A site that mixes aliphatic and aromatic side chains with lysines and glutamates poses a chemical problem: a binder must cover the apolar surface without stranding charged groups away from water or a partner. The site considered here belongs to the bacterial transcriptional regulator MraZ, and the binder was a helical miniprotein of 63 residues. All structures and effects on binding were computed, not measured.

Target: MSLSIYGSSFLTLDNKGRIVIPAKYRDHLRQSCEGSIAVTKDPQYPSLLIYPGKLWKEITSKFEDLGGLNEKIRAMQWKILGSASLSDFEVTERMLLLIPQPLREFAMLKAGKQVALIGMGSKFELWNLENWKKKEAGLQVEGEKLLSDLPSVLEEIPF

Starting binder: SEDELLEELKRLLDRVKSPKRRRIIRALIRKYKKLKSSEDAESFFELLKIEDLAIAVIRIFQN

The predicted pose of the binder on its target:
């Protein structure tokens, strides 16, 4: 991916549990944070999701609108909302983000060690570096096998 | 102003030769467009899942 909002960055988690978000995301975050940022557990992986404030507000609004029609969505709702840390966030010269201790423990992020920040367009993922390398290596090795295992629902959905 | 993910999927479709891979990319494009045009809560969360899947497919098929 050639655009700044997609890609991998390897960062150091400092002794206070903070990361510095790379400057290449500054313009995107100016448009998308609206004064806050949320960090929560990934419902599928031992990783964290980072939502700029505008997207987080949409997520919480949509959860409020959602009826109890889908247990999978309700489970996702509980995981995302129940573990979220919402903090004030100003887009400045040095974009520090504190990762609270419970979230660092969940994602196996260690002070003084490298972490992987993954740009996912509208949001970020934050990973233990070794866990990210394993996932990425698995995707490369199993690329054709993953294609065979993609949800058959996607391949058979009428268009 | 342009949808960067949609444009990247279109560029990937132009580069990929495998009929199976092309079928997957086209299905993602159609699903993404449909979900993006909907405003209900279930479609919003399905769109987030489709975005994650699309990004994974882009990473895999570039190699």
């Amino acid at each position: 991916m050639s655009l700044s909002i997609y890609g991998s960055s390897f960062l150091t988690l400092d002794n206070k549990g903070r990361i510095v978000i790379p400057a290449k995301y500054r313009d995107h975050l100016r448009q998308s944070c609206e004064g806050s940022i949320a960090v929560t557990k990934d419902p599928q992986y031992p990783s964290l999701l980072i939502y700029p404030g505008k997207l987080w507000k949409e997520i919480t609004s949509k959860f409020e609108d959602l009826g109890g029609l889908n247990e999978k969505i309700r489970a996702m709702q509980w995981k995302i909302l129940g573990s979220a840390s919402l903090s004030d966030f100003e887009v400045t010269e040095r974009m520090l983000l504190l990762i609270p201790q419970p979230l660092r423990e969940f994602a196996m992020l260690k002070a003084g060690k490298q972490v992987a920040l993954i740009g996912m367009g509208s949001k970020f993922e934050l990973w233990n570096l070794e866990n990210w390398k394993k996932k990425e290596a698995g995707l490369q090795v199993e690329g054709e096998k993953l294609l065979s295992d993609l949800p058959s629902v996607l391949e058979e959905i009428p268009f | 102003s342009e949808d960067e993910l949609l444009e990247e999927l279109k560029r990937l479709l132009d580069r990929v030769k495998s009929p199976k891979r092309r079928r997957i990319i086209r299905a993602l494009i159609r699903k993404y467009k449909k979900l993006k045009s909907s405003e209900d809560a279930e479609s919003f969360f399905e769109l987030l899942k489709i975005e994650d899947l699309a990004i994974a497919v882009i990473r895999i098929f570039q190699n």

Each variant was made from, and compared with, the best design to that point, called the parent. Residues belong to the binder unless identified as the target's.

The first variant, F44->H/I58->T, made two positions in helix 3 more polar. Neither old residue had assignable contacts, since the starting design could not be placed reliably on the target. The pair was predicted to be deleterious and was dropped. Placement remained uncertain, leaving no structural explanation.

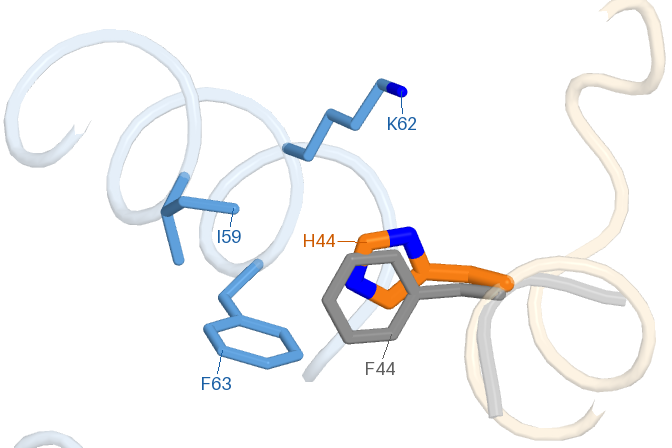
F44->H (old binder laid onto the new pose) near target I59, K62 and F63; close-ups show old side chains in gray, new ones in orange and target residues in blue. Throughout, dashed lines are the polar contacts of just the one model drawn; the text goes by what most predictions agree on, which may be fewer bonds.

F44->V/I58->R put a smaller apolar residue and a cation at the same positions. Predicted affinity fell, and the parent was kept. Again no dependable pose emerged. Both variants had removed large hydrophobic side chains, a plausible cost that could not be assigned to either position.

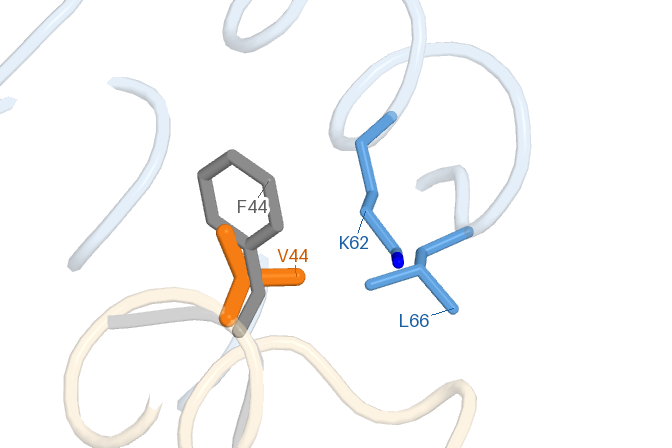
F44->V (old binder laid onto the new pose) near target K62 and L66.

A27->L enlarged a helix 2 residue with no established partners. The change was predicted to be neutral and was not retained. The added bulk did not settle the binding mode.

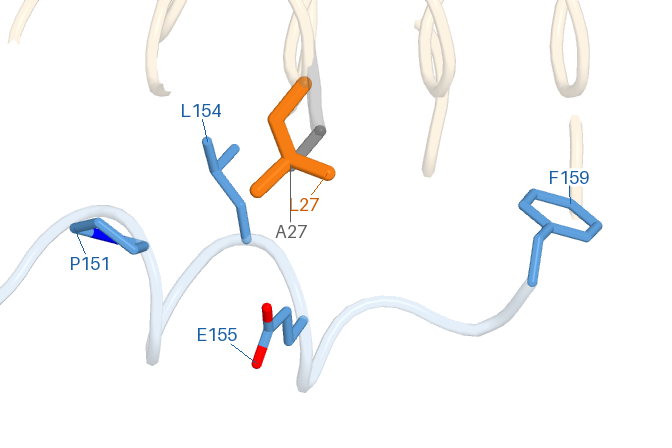
A27->L near target P151, L154, E155 and F159.

R59->L exchanged a helix 3 cation, also without known contacts, for an aliphatic side chain. Predicted affinity was essentially unchanged and the pose still undefined, so arginine stayed.

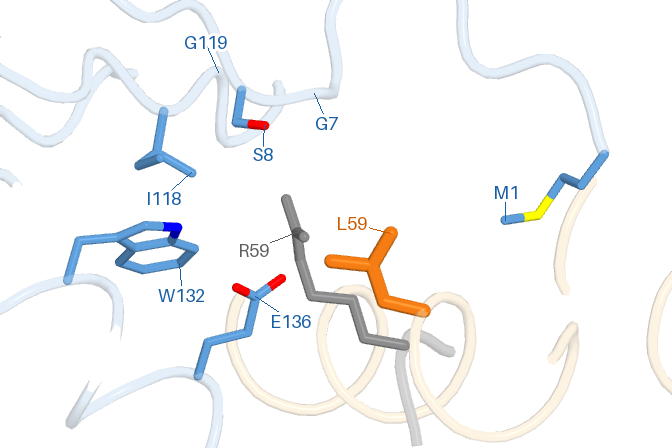
R59->L near target M1, G7, S8, I118, G119, W132 and E136.

E42->R reversed a charge early in helix 3, where no partners could yet be assigned. The reversal was predicted to make little difference and was set aside. Neither charge gave a credible arrangement on the target.

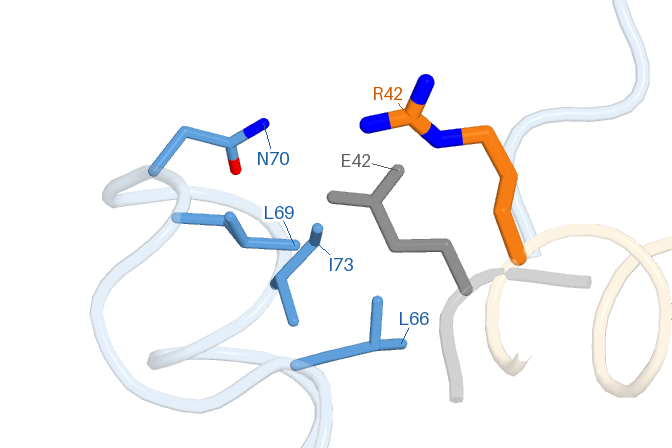
E42->R near target L66, L69, N70 and I73.

I24->R placed a long, charged side chain in helix 2, replacing an isoleucine whose contacts were likewise unknown. Predicted affinity rose sharply, and the variant became the parent. The complex now had a defined pose, with R24 hydrogen bonded to the backbone of target L147 and lying against target L147 and S148. Arginine can reach a backbone carbonyl while its methylenes cover apolar surface, which may have helped, although so small a contact hardly explained so large an effect.

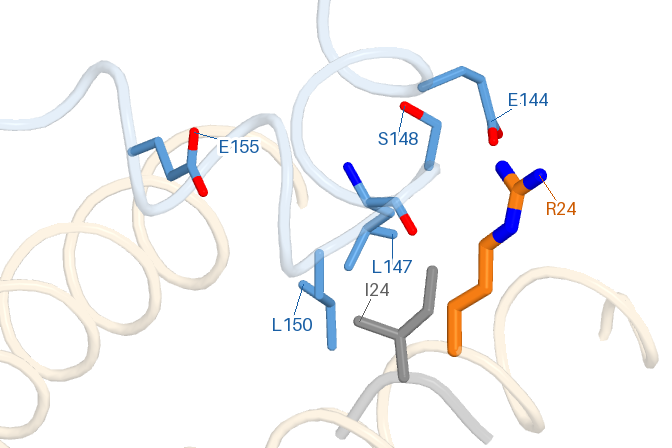
I24->R near target E144, L147, S148, L150 and E155.

D52->H/A56->R altered successive turns of helix 3. D52 had formed a salt bridge with target K123, while A56 only grazed target L146. The pair was predicted to be beneficial and was carried forward. H52 hydrogen bonded to target K123 and packed against it and target M120, I157 and P158. R56 lay along target Y45 and L146, albeit near the like charge of target K135. V57 and I60 also gained contacts, with target L146 and E142 respectively. Broader packing apparently outweighed the lost salt bridge, though the two contributions could not be separated.

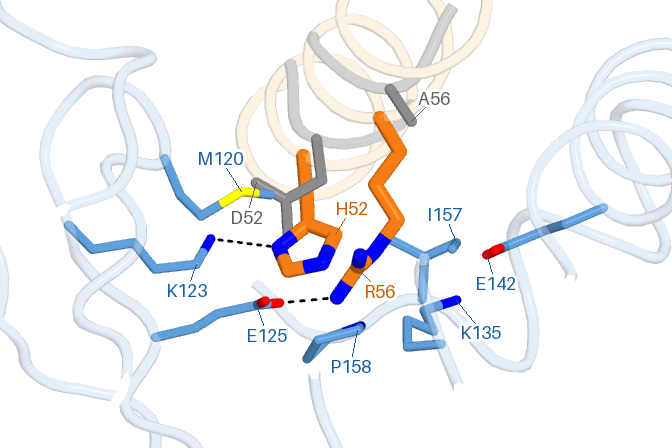
D52->H/A56->R near target M120, K123, E125, K135, E142, I157 and P158.

E4->S/E42->A shortened two acidic residues. E4, in helix 1, had brushed target S2, S4 and I5, and E42 had rested on target N70 and I73. Predicted affinity declined, and both glutamates were kept. The new serine made only marginal contact with target Y6, as did the alanine with target L66. Lost packing at position 42 was a possible cause, but was not tested alone.

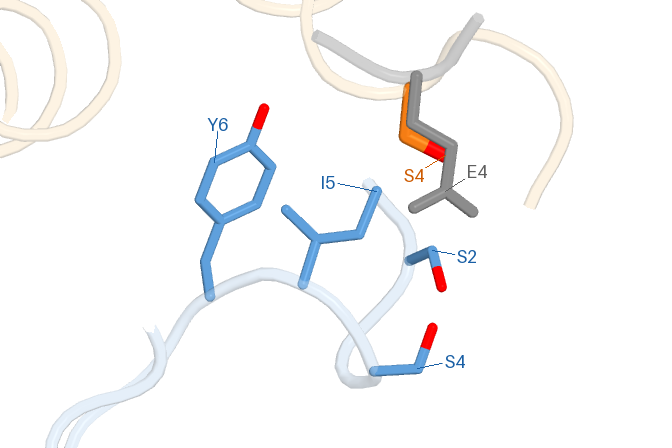
E4->S near target S2, S4, I5 and Y6.

In E8->K/E51->V, the helix 1 glutamate had packed on target Y6, and the helix 3 glutamate had scarcely reached target S122. This variant was predicted to be beneficial and replaced the parent. K8 stayed on target Y6, and V51 met target L3. E4, Y32 and L47 gained packing on target Y6, L3 and M1, respectively. In exchange, A41 left target D65, H52 stopped packing on target K123, and R59 lost a hydrogen bond to the backbone of target Y6. Valine probably suited the target's apolar N-terminus better than a carboxylate did, although the charge reversal at position 8 may also have contributed.

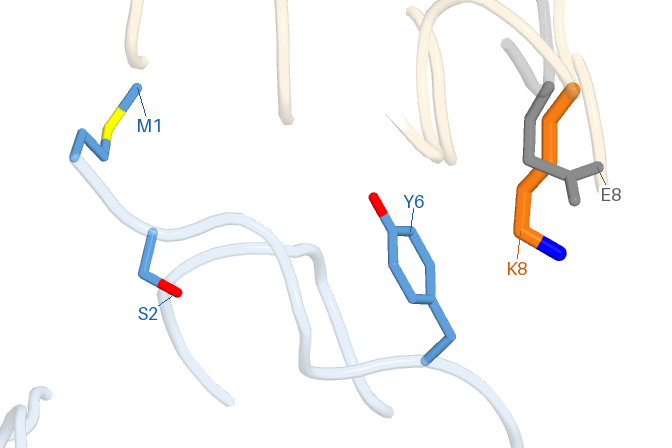
E8->K near target M1, S2 and Y6.

I60->Y introduced an aromatic ring near the end of helix 3, where isoleucine had nestled against target L139, E142 and G143. The change was predicted to be strongly deleterious and was rejected. The binder could no longer be placed with confidence, suggesting that this close approach to a target helix left too little room for tyrosine.

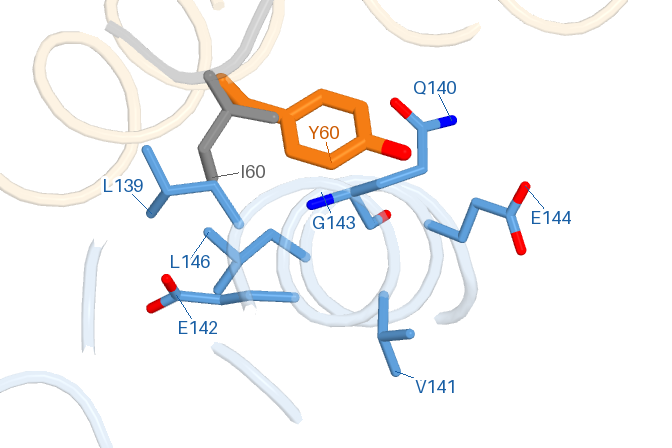
I60->Y (variant laid onto the parent's pose) near target L139, Q140, V141, E142, G143, E144 and L146.

F45->H exchanged one ring for another in helix 3. The phenylalanine had been surrounded by target I59, K62, F63, L66, I73 and F159. Predicted affinity fell steeply, so F45 remained. No reliable pose survived. The smaller, polar imidazole would presumably fill this largely hydrophobic pocket less well and be costly to remove from water.

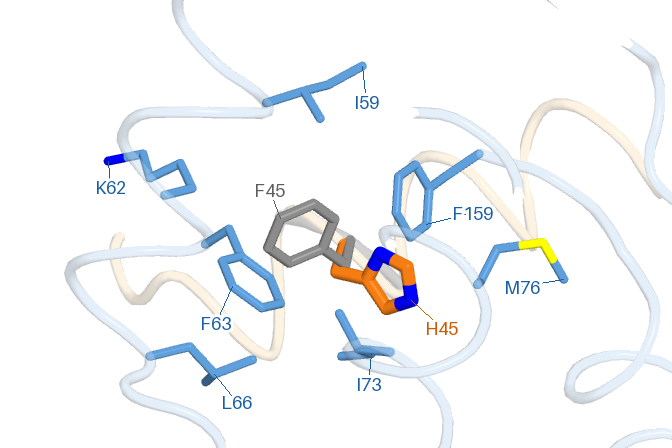
F45->H (variant laid onto the parent's pose) near target I59, K62, F63, L66, I73, M76 and F159.

I55->L/F61->H changed two more helix 3 residues. I55 had contacted target Y6 and M120, and F61 had covered target G143 and L147. The combination was predicted to be highly deleterious and was discarded. With the binding mode unresolved, either the altered branching at 55 or the added polarity at 61 could have been responsible.

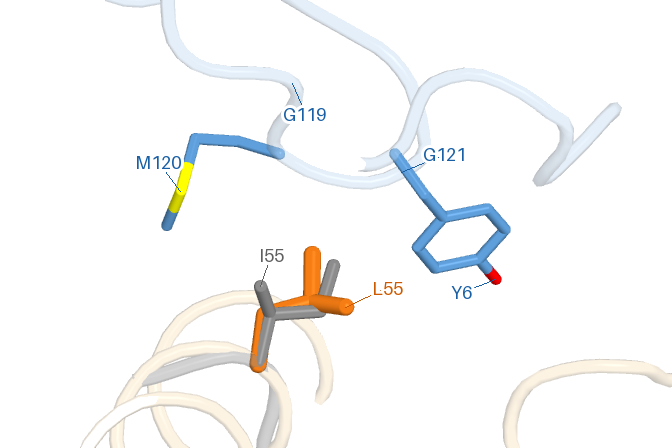
I55->L (variant laid onto the parent's pose) near target Y6, G119, M120 and G121.

E4->T/F44->Y replaced a glutamate lying on target Y6 and added a hydroxyl to the ring that lay against target E58, I59 and K62. A large fall in predicted affinity left the parent in place. The pose was lost as well. The hydroxyl may have been poorly accommodated, or threonine too short to cover target Y6; the pair did not distinguish these possibilities.

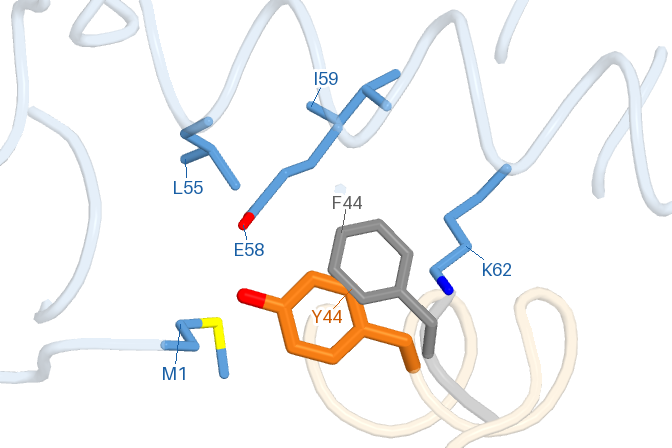
F44->Y (variant laid onto the parent's pose) near target M1, L55, E58, I59 and K62.

L5->R put a charge in helix 1 at a leucine that had packed against target L3. This change was predicted to be severely deleterious and was not adopted. The model no longer settled on a pose. A guanidinium group would be a poor substitute in a leucine-to-leucine contact, and might also have disturbed the binder's own helix packing.

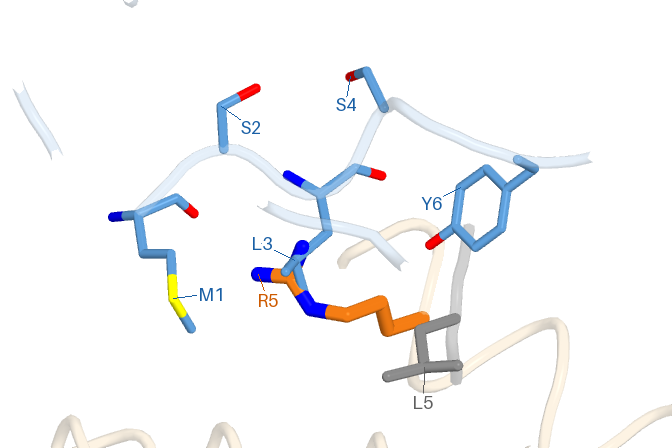
L5->R (variant laid onto the parent's pose) near target M1, S2, L3, S4 and Y6.

R24->V returned to the helix 2 residue that touched target L147 and S148 and hydrogen bonded to the backbone of the former. Predicted affinity rose, and valine was carried forward. V24 itself only skimmed target L147, but R21 now packed there, giving up a salt bridge with target E144. A41 regained target D65 and H52 formed a hydrogen bond to target E125, while L53 and R56 lost packing on target L146 and M120, respectively. The arginine's hydrogen bond was thus dispensable in this parent. Small adjustments across the interface may have produced the gain; local contacts did not explain why both arginine and valine improved on their predecessors.

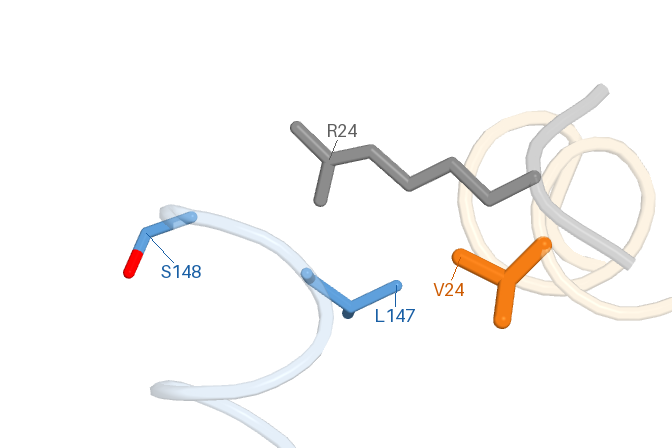
R24->V near target L147 and S148.

F45->L/L48->M altered neighboring hydrophobic residues of helix 3. F45 had occupied the pocket that included target F63, L66 and I73, and L48 had touched target M1, L55, I59 and F159. The pair was predicted to be strongly deleterious and was dropped. No trustworthy pose was found. As with histidine, a smaller residue at 45 may have underfilled the pocket, although the flexible methionine could have shared the blame.

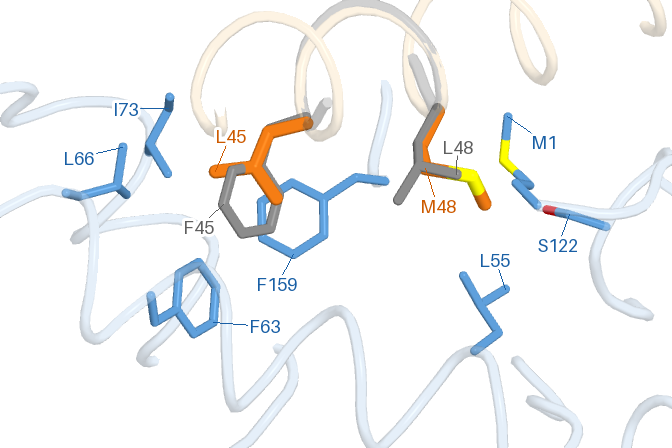
F45->L/L48->M (variant laid onto the parent's pose) near target M1, L55, F63, L66, I73, S122 and F159.

E4->F/L53->N made a helix 1 position apolar and a helix 3 position polar. E4 had rested on target Y6, and L53 on target L154 and I157. Predicted affinity dropped markedly, and the parent stood. F4 lay on target S4 instead, while N53 kept target L154 but not I157. Although V24 gained target L150, A41 lost target D65, and hydrogen bonds disappeared between K49 and the backbone of target L154 and between R56 and target Q44. An amide on this aliphatic patch was a likely liability, but so was the lost contact with target Y6.

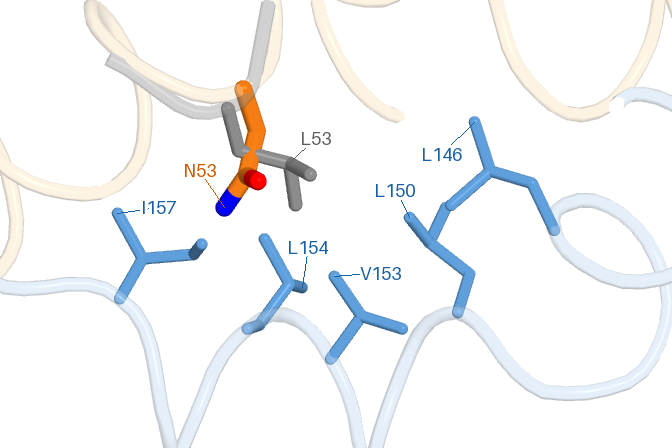
L53->N near target L146, L150, V153, L154 and I157.

F45->I/L53->I placed β-branched residues in the pocket around target F63 and on the patch formed by target L154 and I157, previously held by phenylalanine and leucine. This too was predicted to be highly deleterious and was not kept. The pose became indeterminate even though both positions stayed apolar, suggesting that shape mattered as well. Every variant lacking F45 had fared far worse in the predictions, though only histidine was tested alone.

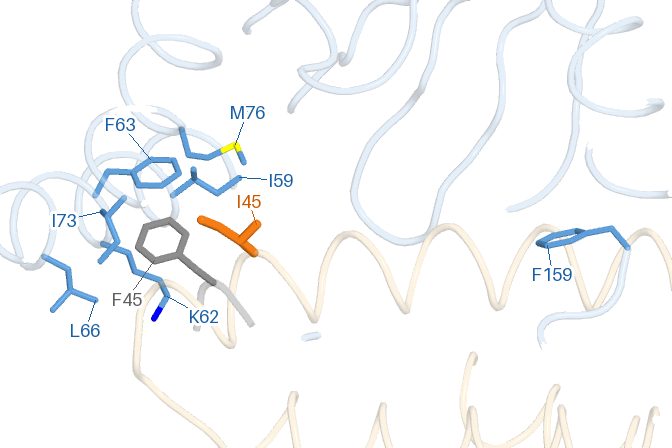
F45->I near target I59, K62, F63, L66, I73, M76 and F159.

R15->K/V51->H combined a conservative change in helix 1, where arginine had no persistent target contact, with replacement of the valine on target L3. Predicted affinity fell, and the parent was retained. K15 also found no steady partner. H51 packed on target M1 and G121 and hydrogen bonded to the backbone of target S2. V24, H52 and R56 gained interactions with target L147, K123 and E125, respectively, the last a salt bridge. However, position 51 and Y32 both lost target L3, and E4 lost target Y6. The new interactions apparently did not repay that packing, consistent with a preference for valine over either polar residue at 51, though an effect of K15 was not excluded.

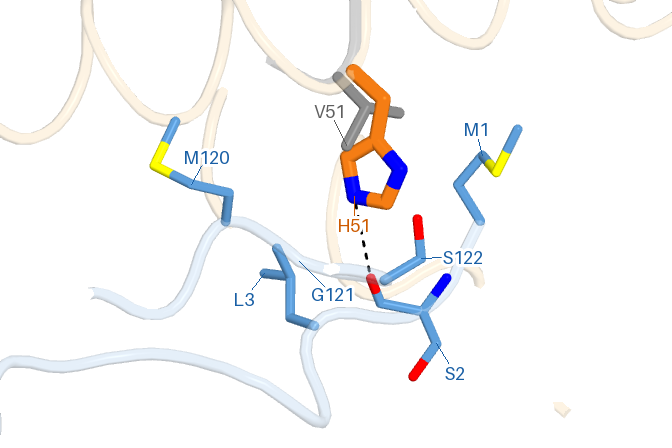
V51->H near target M1, S2, L3, M120, G121 and S122.

The best design overall carried E8->K/I24->V/E51->V/D52->H/A56->R. It had a confidently modelled interface and far higher predicted affinity than the starting binder.

Final binder: SEDELLEKLKRLLDRVKSPKRRRVIRALIRKYKKLKSSEDAESFFELLKIVHLAIRVIRIFQN

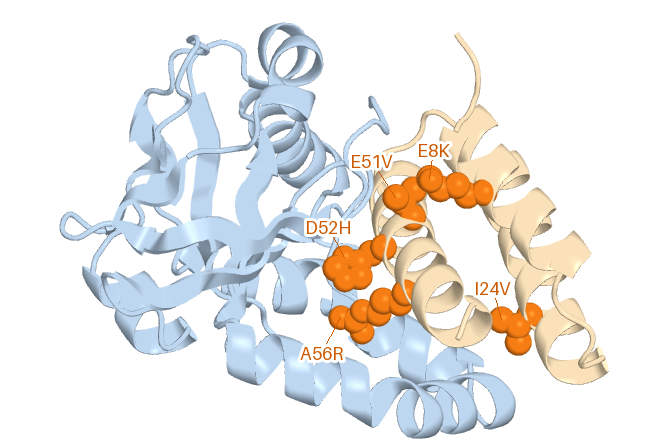
The whole final complex, with the target pale blue, the binder pale orange and side chains that differ from the start as orange spheres.

The predictions favored an interface carried mainly by apolar residues of helix 3. Single changes supported phenylalanine at 45, in the pocket lined by target I59, F63, L66, I73 and F159; compact isoleucine at 60, against target L139 and E142; and, in helix 1, leucine at 5, on target L3. Paired changes were consistent with keeping F44 and L48 around target I59, L53 on target L154 and I157, I55 on target Y6 and M120, and a small apolar residue at 51 beside target L3.

Polar side chains were favored where they could also pack: H52 between target M120, K123 and E125, R56 at target Q44 and Y45, K49 along the backbone of target L154 and E155, and E4 and K8 on target Y6. At 24, valine was preferred to arginine despite little direct contact. The predictions argued against smaller or polar residues at 45, a bulky ring at 60, a charge at 5, and trading the packing on target L3 and Y6 for additional polar bonds.